User: How does a small protein grip a surface where greasy side chains and bare glycine backbone lie between charged loops? That is the problem posed by this site on a bacterial amino acid-binding protein, and I have a 67-residue minibinder to start from.

Target: MSKYKVERVDVWVSGLRDRSGALAKAFATLSDAGADLEFVIARRTPTLPGGGVVFFTPIVGEQQETAARALGADVVDSVQTLRVEGENAAGQGAKVAGALAAAEINMHGFSAAVIGDRFVAYIGFDSEADASKAEAVLAAL

Starting binder: SKTPEELIDEFLDKFPPLSEEDREEARRLMREAIRENGGKYAQLEINGRHYFAVYDPDDDEYYAVEI

Advisor: It has to cover the nonpolar patches without stranding charges or backbone groups away from water. The structures and outcomes here are all computed, not measured. Each round is compared with the template, the best design so far, and residues are the binder's unless I assign them to the target.

User: Which direction does binding move with Y41W and F52Y?

Advisor: Downward, in the prediction. Tyr41, on the first strand, rests on target Gly72 and Asp74. Phe52, on the second, covers target Val13, Ser14 and Gly72 through Asp74. The variant has no reliable pose, so its contacts are unknown. A larger ring or a buried hydroxyl may fit poorly, and the starting design remains the template.

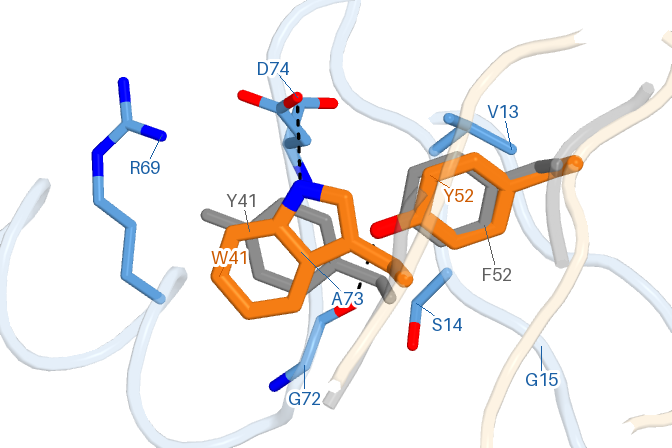
Y41W and F52Y near target Val13, Gly72 and Asp74, with old side chains gray, new ones orange and target residues blue. These views use one predicted model apiece and draw its polar contacts as dashes; the description keeps to bonds found in a majority of the models.

User: What's the effect of K40E, Y63H, E66A and I67K?

Advisor: Negative, and strongly so, with no dependable pose predicted. Lys40 and Glu66 only graze the target, but Tyr63, on the third strand, lies on target Gly15 and Arg17, and the terminal Ile67 on target Phe55 and Val76. Putting lysine against that greasy pair is a plausible cost.

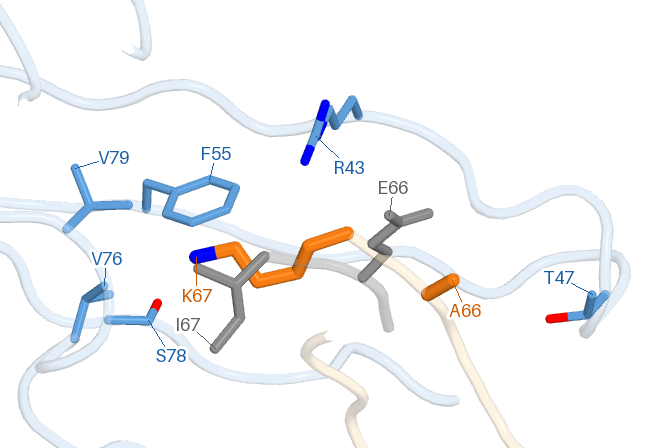
I67K and E66A near target Arg43, Thr47, Phe55 and Val76.

User: Does the D58Q, A64P variant bind more tightly or more loosely than the template?

Advisor: More loosely, by prediction, and its placement is uncertain. Glutamine cannot keep the salt bridge from loop residue Asp58 to target Arg19. Ala64 just brushes target Leu48, but proline lacks a backbone NH and may distort the third strand.

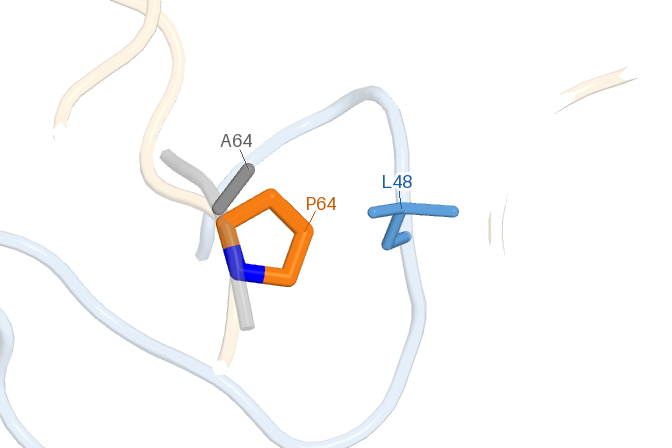
A64P beside target Leu48.

User: Which way does binding go with D56N and Y63H?

Advisor: Nowhere; it stays about flat in the model, so the template stands. Asp56, on the second strand, bridges to target Arg17 and Arg19, whereas Asn56 rests on target Gly15. His63 trades tyrosine's packing for contact with target Gly51 and hydrogen bonds to the backbone of target Leu16 and Gly52. The binder shifts, and Gln43 loses its hydrogen bonds to the target backbone. Gains and losses seem to cancel.

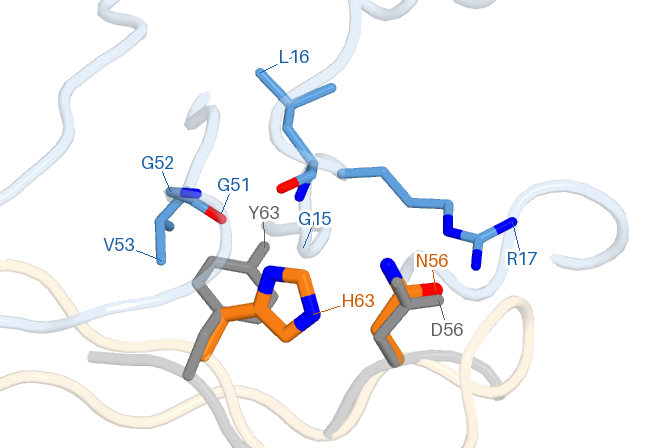
Y63H and D56N near target Gly15, Leu16, Arg17 and Gly52, with the old binder laid onto the new pose.

User: What's the effect of Y41R with Q43Y?

Advisor: Sharply negative, as computed, with no trustworthy pose. Gln43, on the first strand, hydrogen-bonds to the backbone of target Val75 and Asp77, which tyrosine probably cannot reproduce. Arginine also gives up the ring that Tyr41 lays on target Gly72.

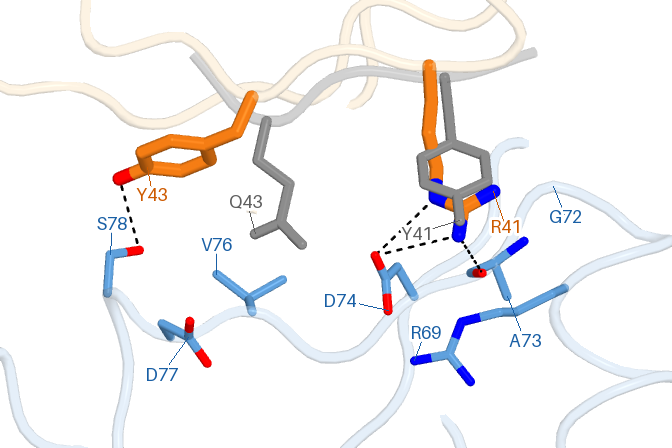
Y41R and Q43Y near target Gly72, Asp74 and Asp77.

User: Is binding tighter or looser with Y63Q and I67Y?

Advisor: Much looser, the prediction says, and no clear pose emerges. Glutamine removes the ring over target Gly15 and Arg17, while tyrosine may be too bulky for the spot Ile67 fills by target Phe55 and Val76.

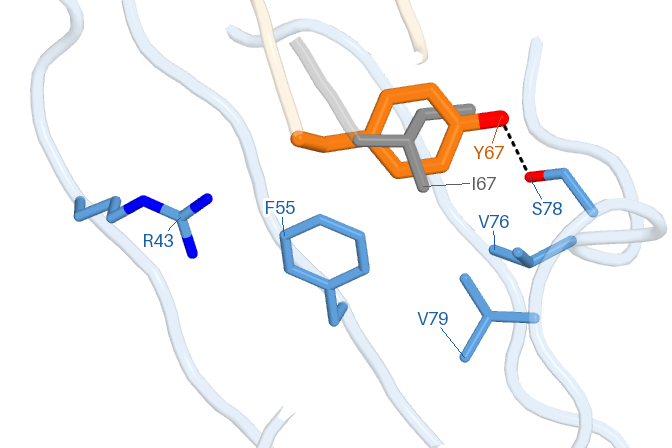
I67Y near target Phe55 and Val76.

User: Where do Y41F and I67V take binding?

Advisor: Downward in the model, without a settled pose. Position 41 loses its hydroxyl near target Asp74, and position 67 loses a carbon against target Phe55 and Val76. Even small trims may matter, though their effects can't be separated.

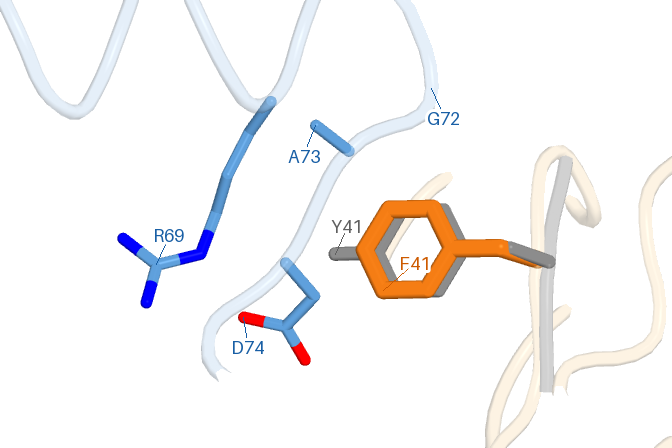
Y41F near target Gly72 and Asp74.

User: And the effect of E61F with Y63W?

Advisor: Positive, by a large predicted margin. On the third strand, Glu61 gives up a salt bridge to target Arg17, and Phe61 packs against target Leu48. Trp63 keeps tyrosine's contact with target Gly15 and spreads onto Leu16, Leu48 and Gly51. Glycines leave room for a broad ring to lie close, so added nonpolar burial probably outweighs the lost charge pairing. Ala64 also gains a backbone hydrogen bond to target Thr47, while Asp59 loses its bridge to target Arg19. This pair enters the template.

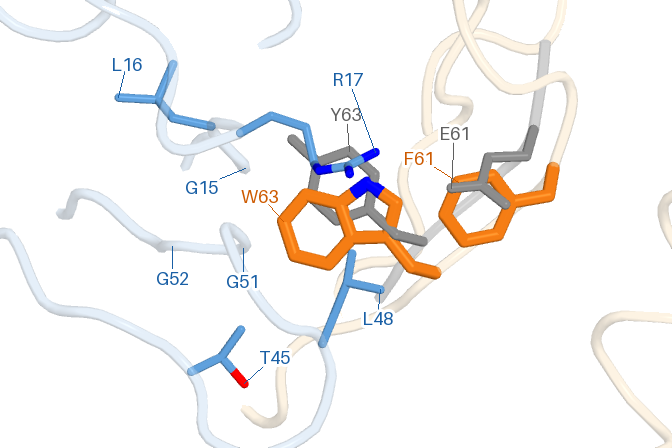
E61F and Y63W near target Gly15, Leu16, Arg17 and Leu48.

User: Do K40H, Q43R, D59S and I67F make binding tighter or looser?

Advisor: Far looser, as modelled, with no credible pose. Lys40 is peripheral, but the rest disturb Gln43's bonds to the target backbone, the salt bridge from loop residue Asp59 to target Arg17, and Ile67's fit against target Phe55. Any of these could contribute.

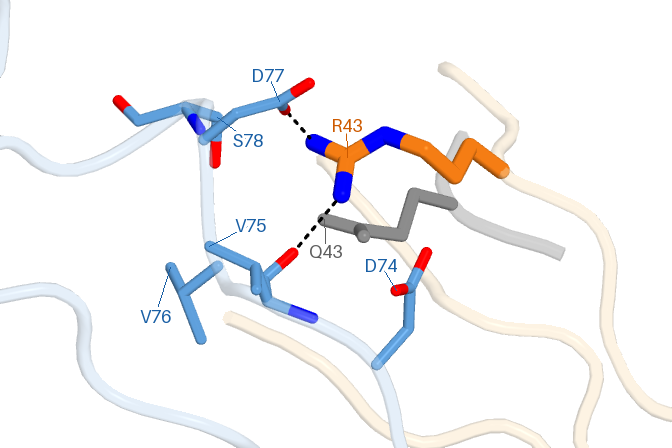
Q43R near target Asp74, Val75 and Asp77.

User: Which direction does binding move with E32K and V54T?

Advisor: Upward, by prediction, and both join the template. Position 32, on the second helix, has no lasting target contact either way. On the second strand, Val54 barely reaches target Gly15, whereas the similarly shaped but more polar Thr54 packs against it. Asp59 also regains target Arg19. These modest changes don't establish which substitution helps.

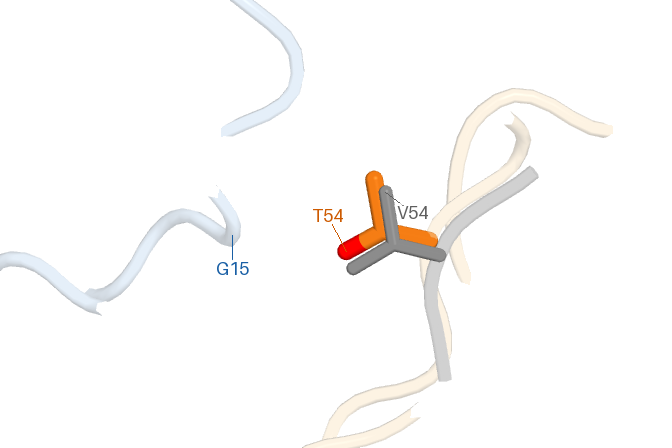
V54T beside target Gly15.

User: What's the effect of D9E, L29K, I46L and I67L?

Advisor: Positive in the computation, so all four are carried forward. Positions 9 and 29, in the helices, and 46, on the first strand, stay off the target. Ile67 packs only on target Phe55 in the template, while Leu67 also reaches Val13 and Val76, and its backbone hydrogen-bonds to target His108. Leucine's branching may suit this patch better, but it isn't tested alone.

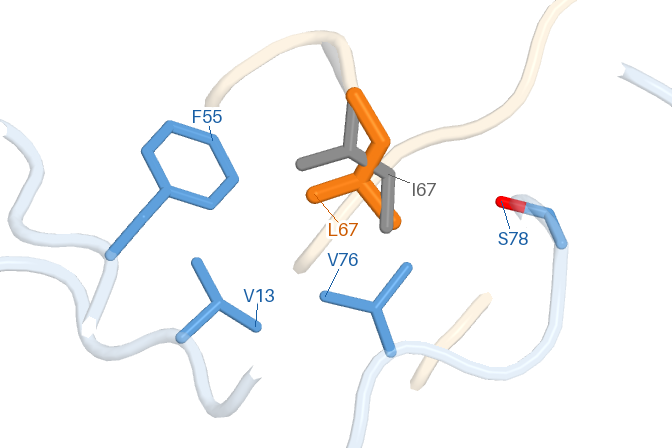
I67L near target Val13, Phe55 and Val76.

User: Does the D56G, V65R variant hold more tightly or more loosely?

Advisor: Much more loosely, in the prediction, with its pose unresolved. Glycine removes Asp56's bridge to target Arg17 and may loosen the strand. Val65, on the third strand, nestles against target Thr45 and Val53, where a long, charged arginine probably cannot fit.

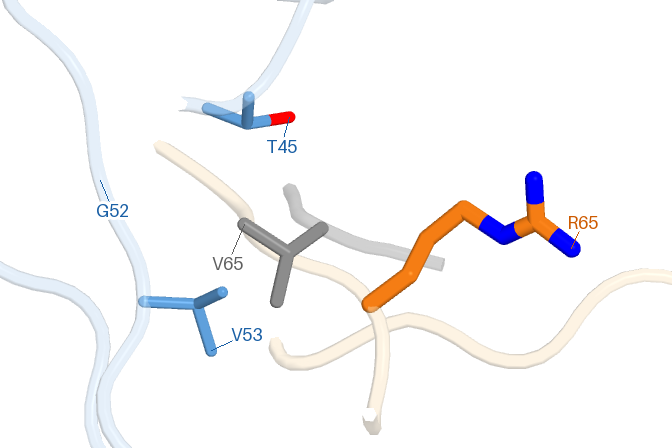
V65R near target Thr45 and Val53, with the variant laid onto the earlier design's pose.

User: Which way does binding go with F52L, T54S, D56V and A64V?

Advisor: Steeply downward, as computed, and the binder shifts. Leu52 keeps only target Val13 from phenylalanine's broad footprint. Ser54 moves from target Gly15 to hydrogen-bond with the backbone of target Gly72. Val56 loses the bridge to target Arg17, and Val64 the backbone bond to target Thr47. Phe61 and Trp63 both leave target Leu48, so the new bond seems poor compensation.

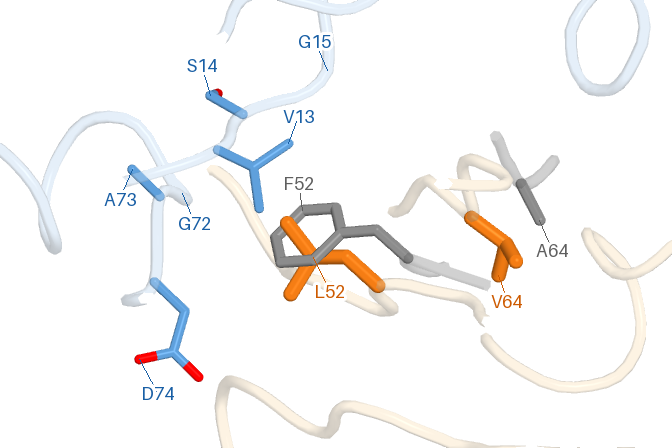
F52L and A64V, with target Val13, Ser14, Ala73 and Asp74.

User: What do F52V and W63F do?

Advisor: Negative, heavily so in the model, and no firm pose appears. Valine offers less surface to target Val13 and Ala73, and phenylalanine is unlikely to span tryptophan's reach from target Gly15 to Leu48. Greasiness alone seems insufficient.

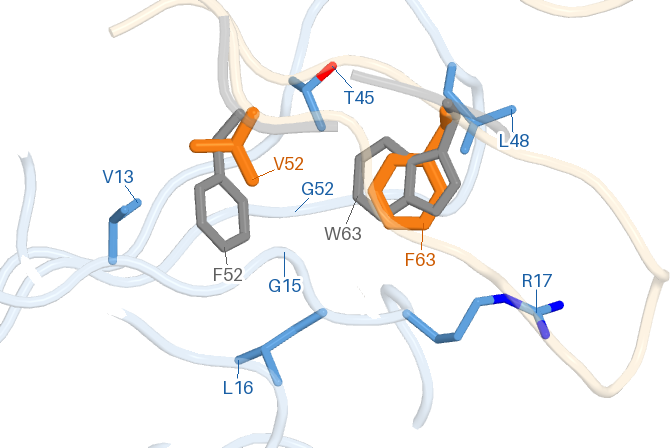
W63F and F52V near target Val13, Gly15, Leu16 and Leu48.

User: Is binding tighter or looser with Y41W, D56P, D59K and V65F?

Advisor: Far looser, by prediction, with no reliable placement. Both aspartates that pair with target Arg17 are gone, replaced by a strand-straining proline and a like charge. The larger rings may also crowd target Gly72 at position 41 and target Val53 at position 65.

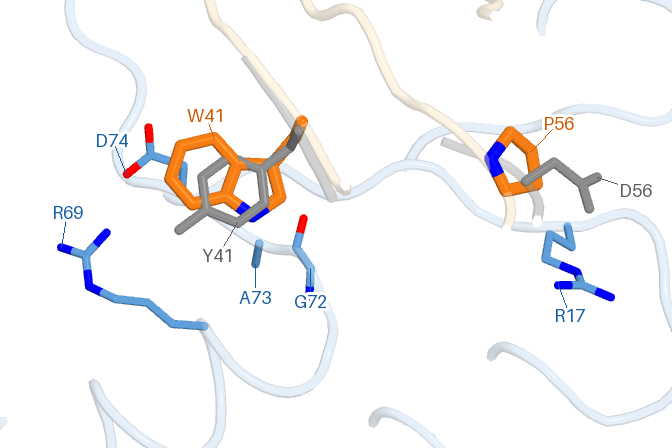
Y41W and D56P near target Arg17, Gly72 and Asp74.

User: Where does binding move with K40R, F52Y, D59F and V65A?

Advisor: Far downward in the model, which can't place the variant with confidence. Arginine keeps the charge at the interface's rim, but Tyr52 brings a hydroxyl toward target Val13 and Ala73, Phe59 cannot bridge to target Arg17, and Ala65 probably leaves a gap by target Val53.

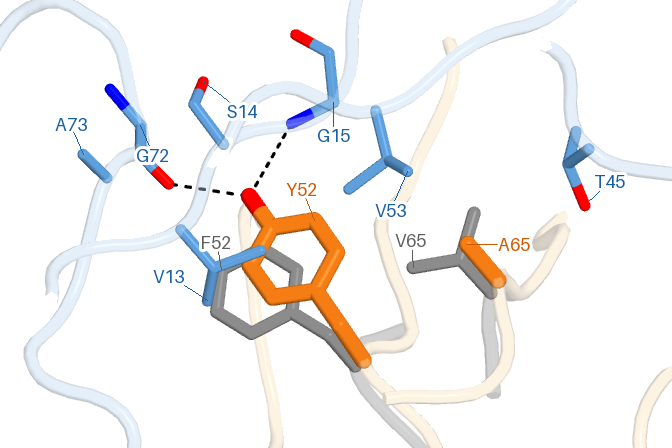
F52Y and V65A near target Val13, Thr45, Val53 and Ala73.

User: What's the effect of K40E, Y41R, F52L and L67S?

Advisor: Strongly negative, as predicted, with no convincing pose. Besides reversing a peripheral charge, this removes both rings by target Asp74 and puts a small polar serine against target Val13, Phe55 and Val76. Lost packing is the likely cause.

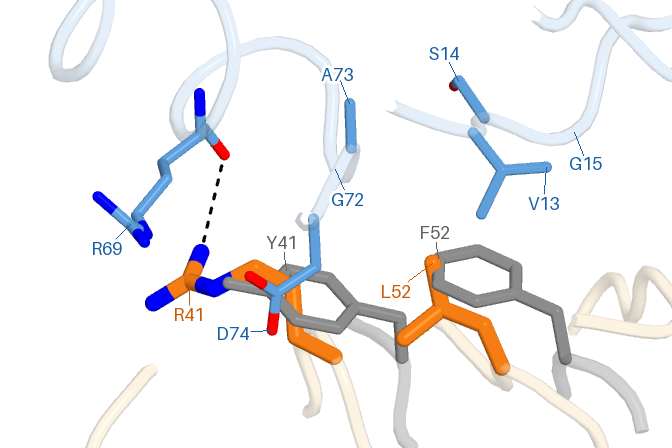
F52L and Y41R near target Val13, Gly72 and Asp74.

User: Do D59K and L67H leave binding tighter or looser?

Advisor: Much looser, in the computation, and the pose is undetermined. Lysine may repel target Arg17, which Asp59 attracts, and polar histidine is probably a poor match for the nonpolar patch around target Phe55 that Leu67 covers.

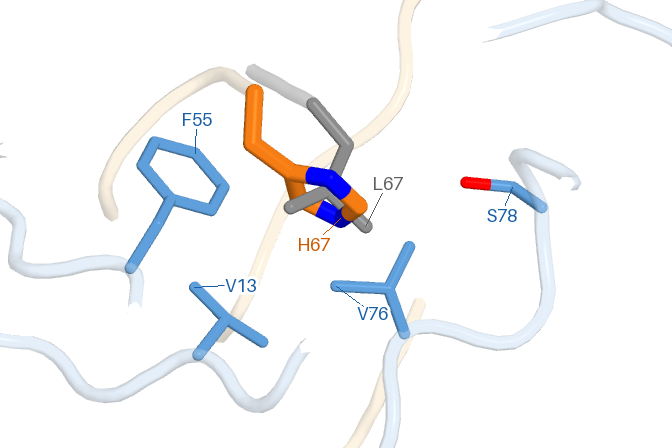
L67H near target Val13, Phe55 and Val76.

User: Which design is best overall, and what does this target want?

Advisor: The template carrying D9E, L29K, E32K, I46L, V54T, E61F, Y63W and I67L. It is predicted to bind far better than the start, with a confidently modelled interface.

Final binder: SKTPEELIEEFLDKFPPLSEEDREEARRKMRKAIRENGGKYAQLELNGRHYFATYDPDDDFYWAVEL

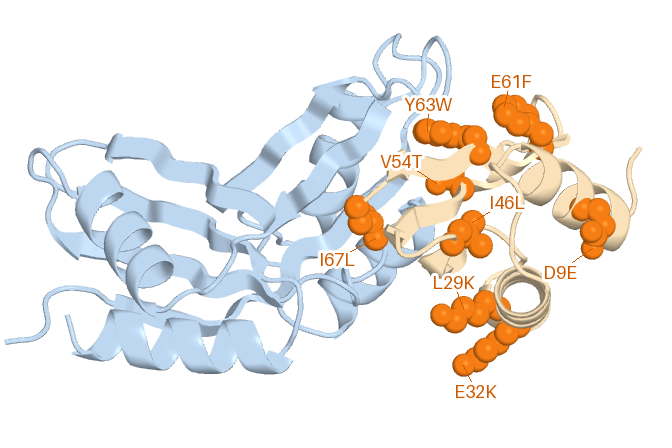
The whole final complex, with the target pale blue, the binder pale orange and side chains that differ from the start as orange spheres.

The predictions favor broad aromatics on the third strand: Trp63 over target Gly15, Leu16 and Gly51, with Phe61 joining it against target Arg17 and Leu48. They favor Phe52 across target Val13 and Ala73, Tyr41 on target Gly72 and Asp74, a compact Val65 by target Val53, and an aliphatic Leu67 at target Phe55 and Val76.

Around this packing, they favor Gln43 bonding to the backbone of target Val75 and Asp77, Ala64's backbone reaching target Thr47, Thr54 by target Gly15, and acids at 56 and 59 facing target Arg17, although Asn56 is tolerated alongside His63.

Because substitutions always come in groups, the warnings are inferences. The predictions argue against proline in the strands, positive charge facing target Arg17, resizing positions 52 or 65, and polar, charged or aromatic side chains at 67.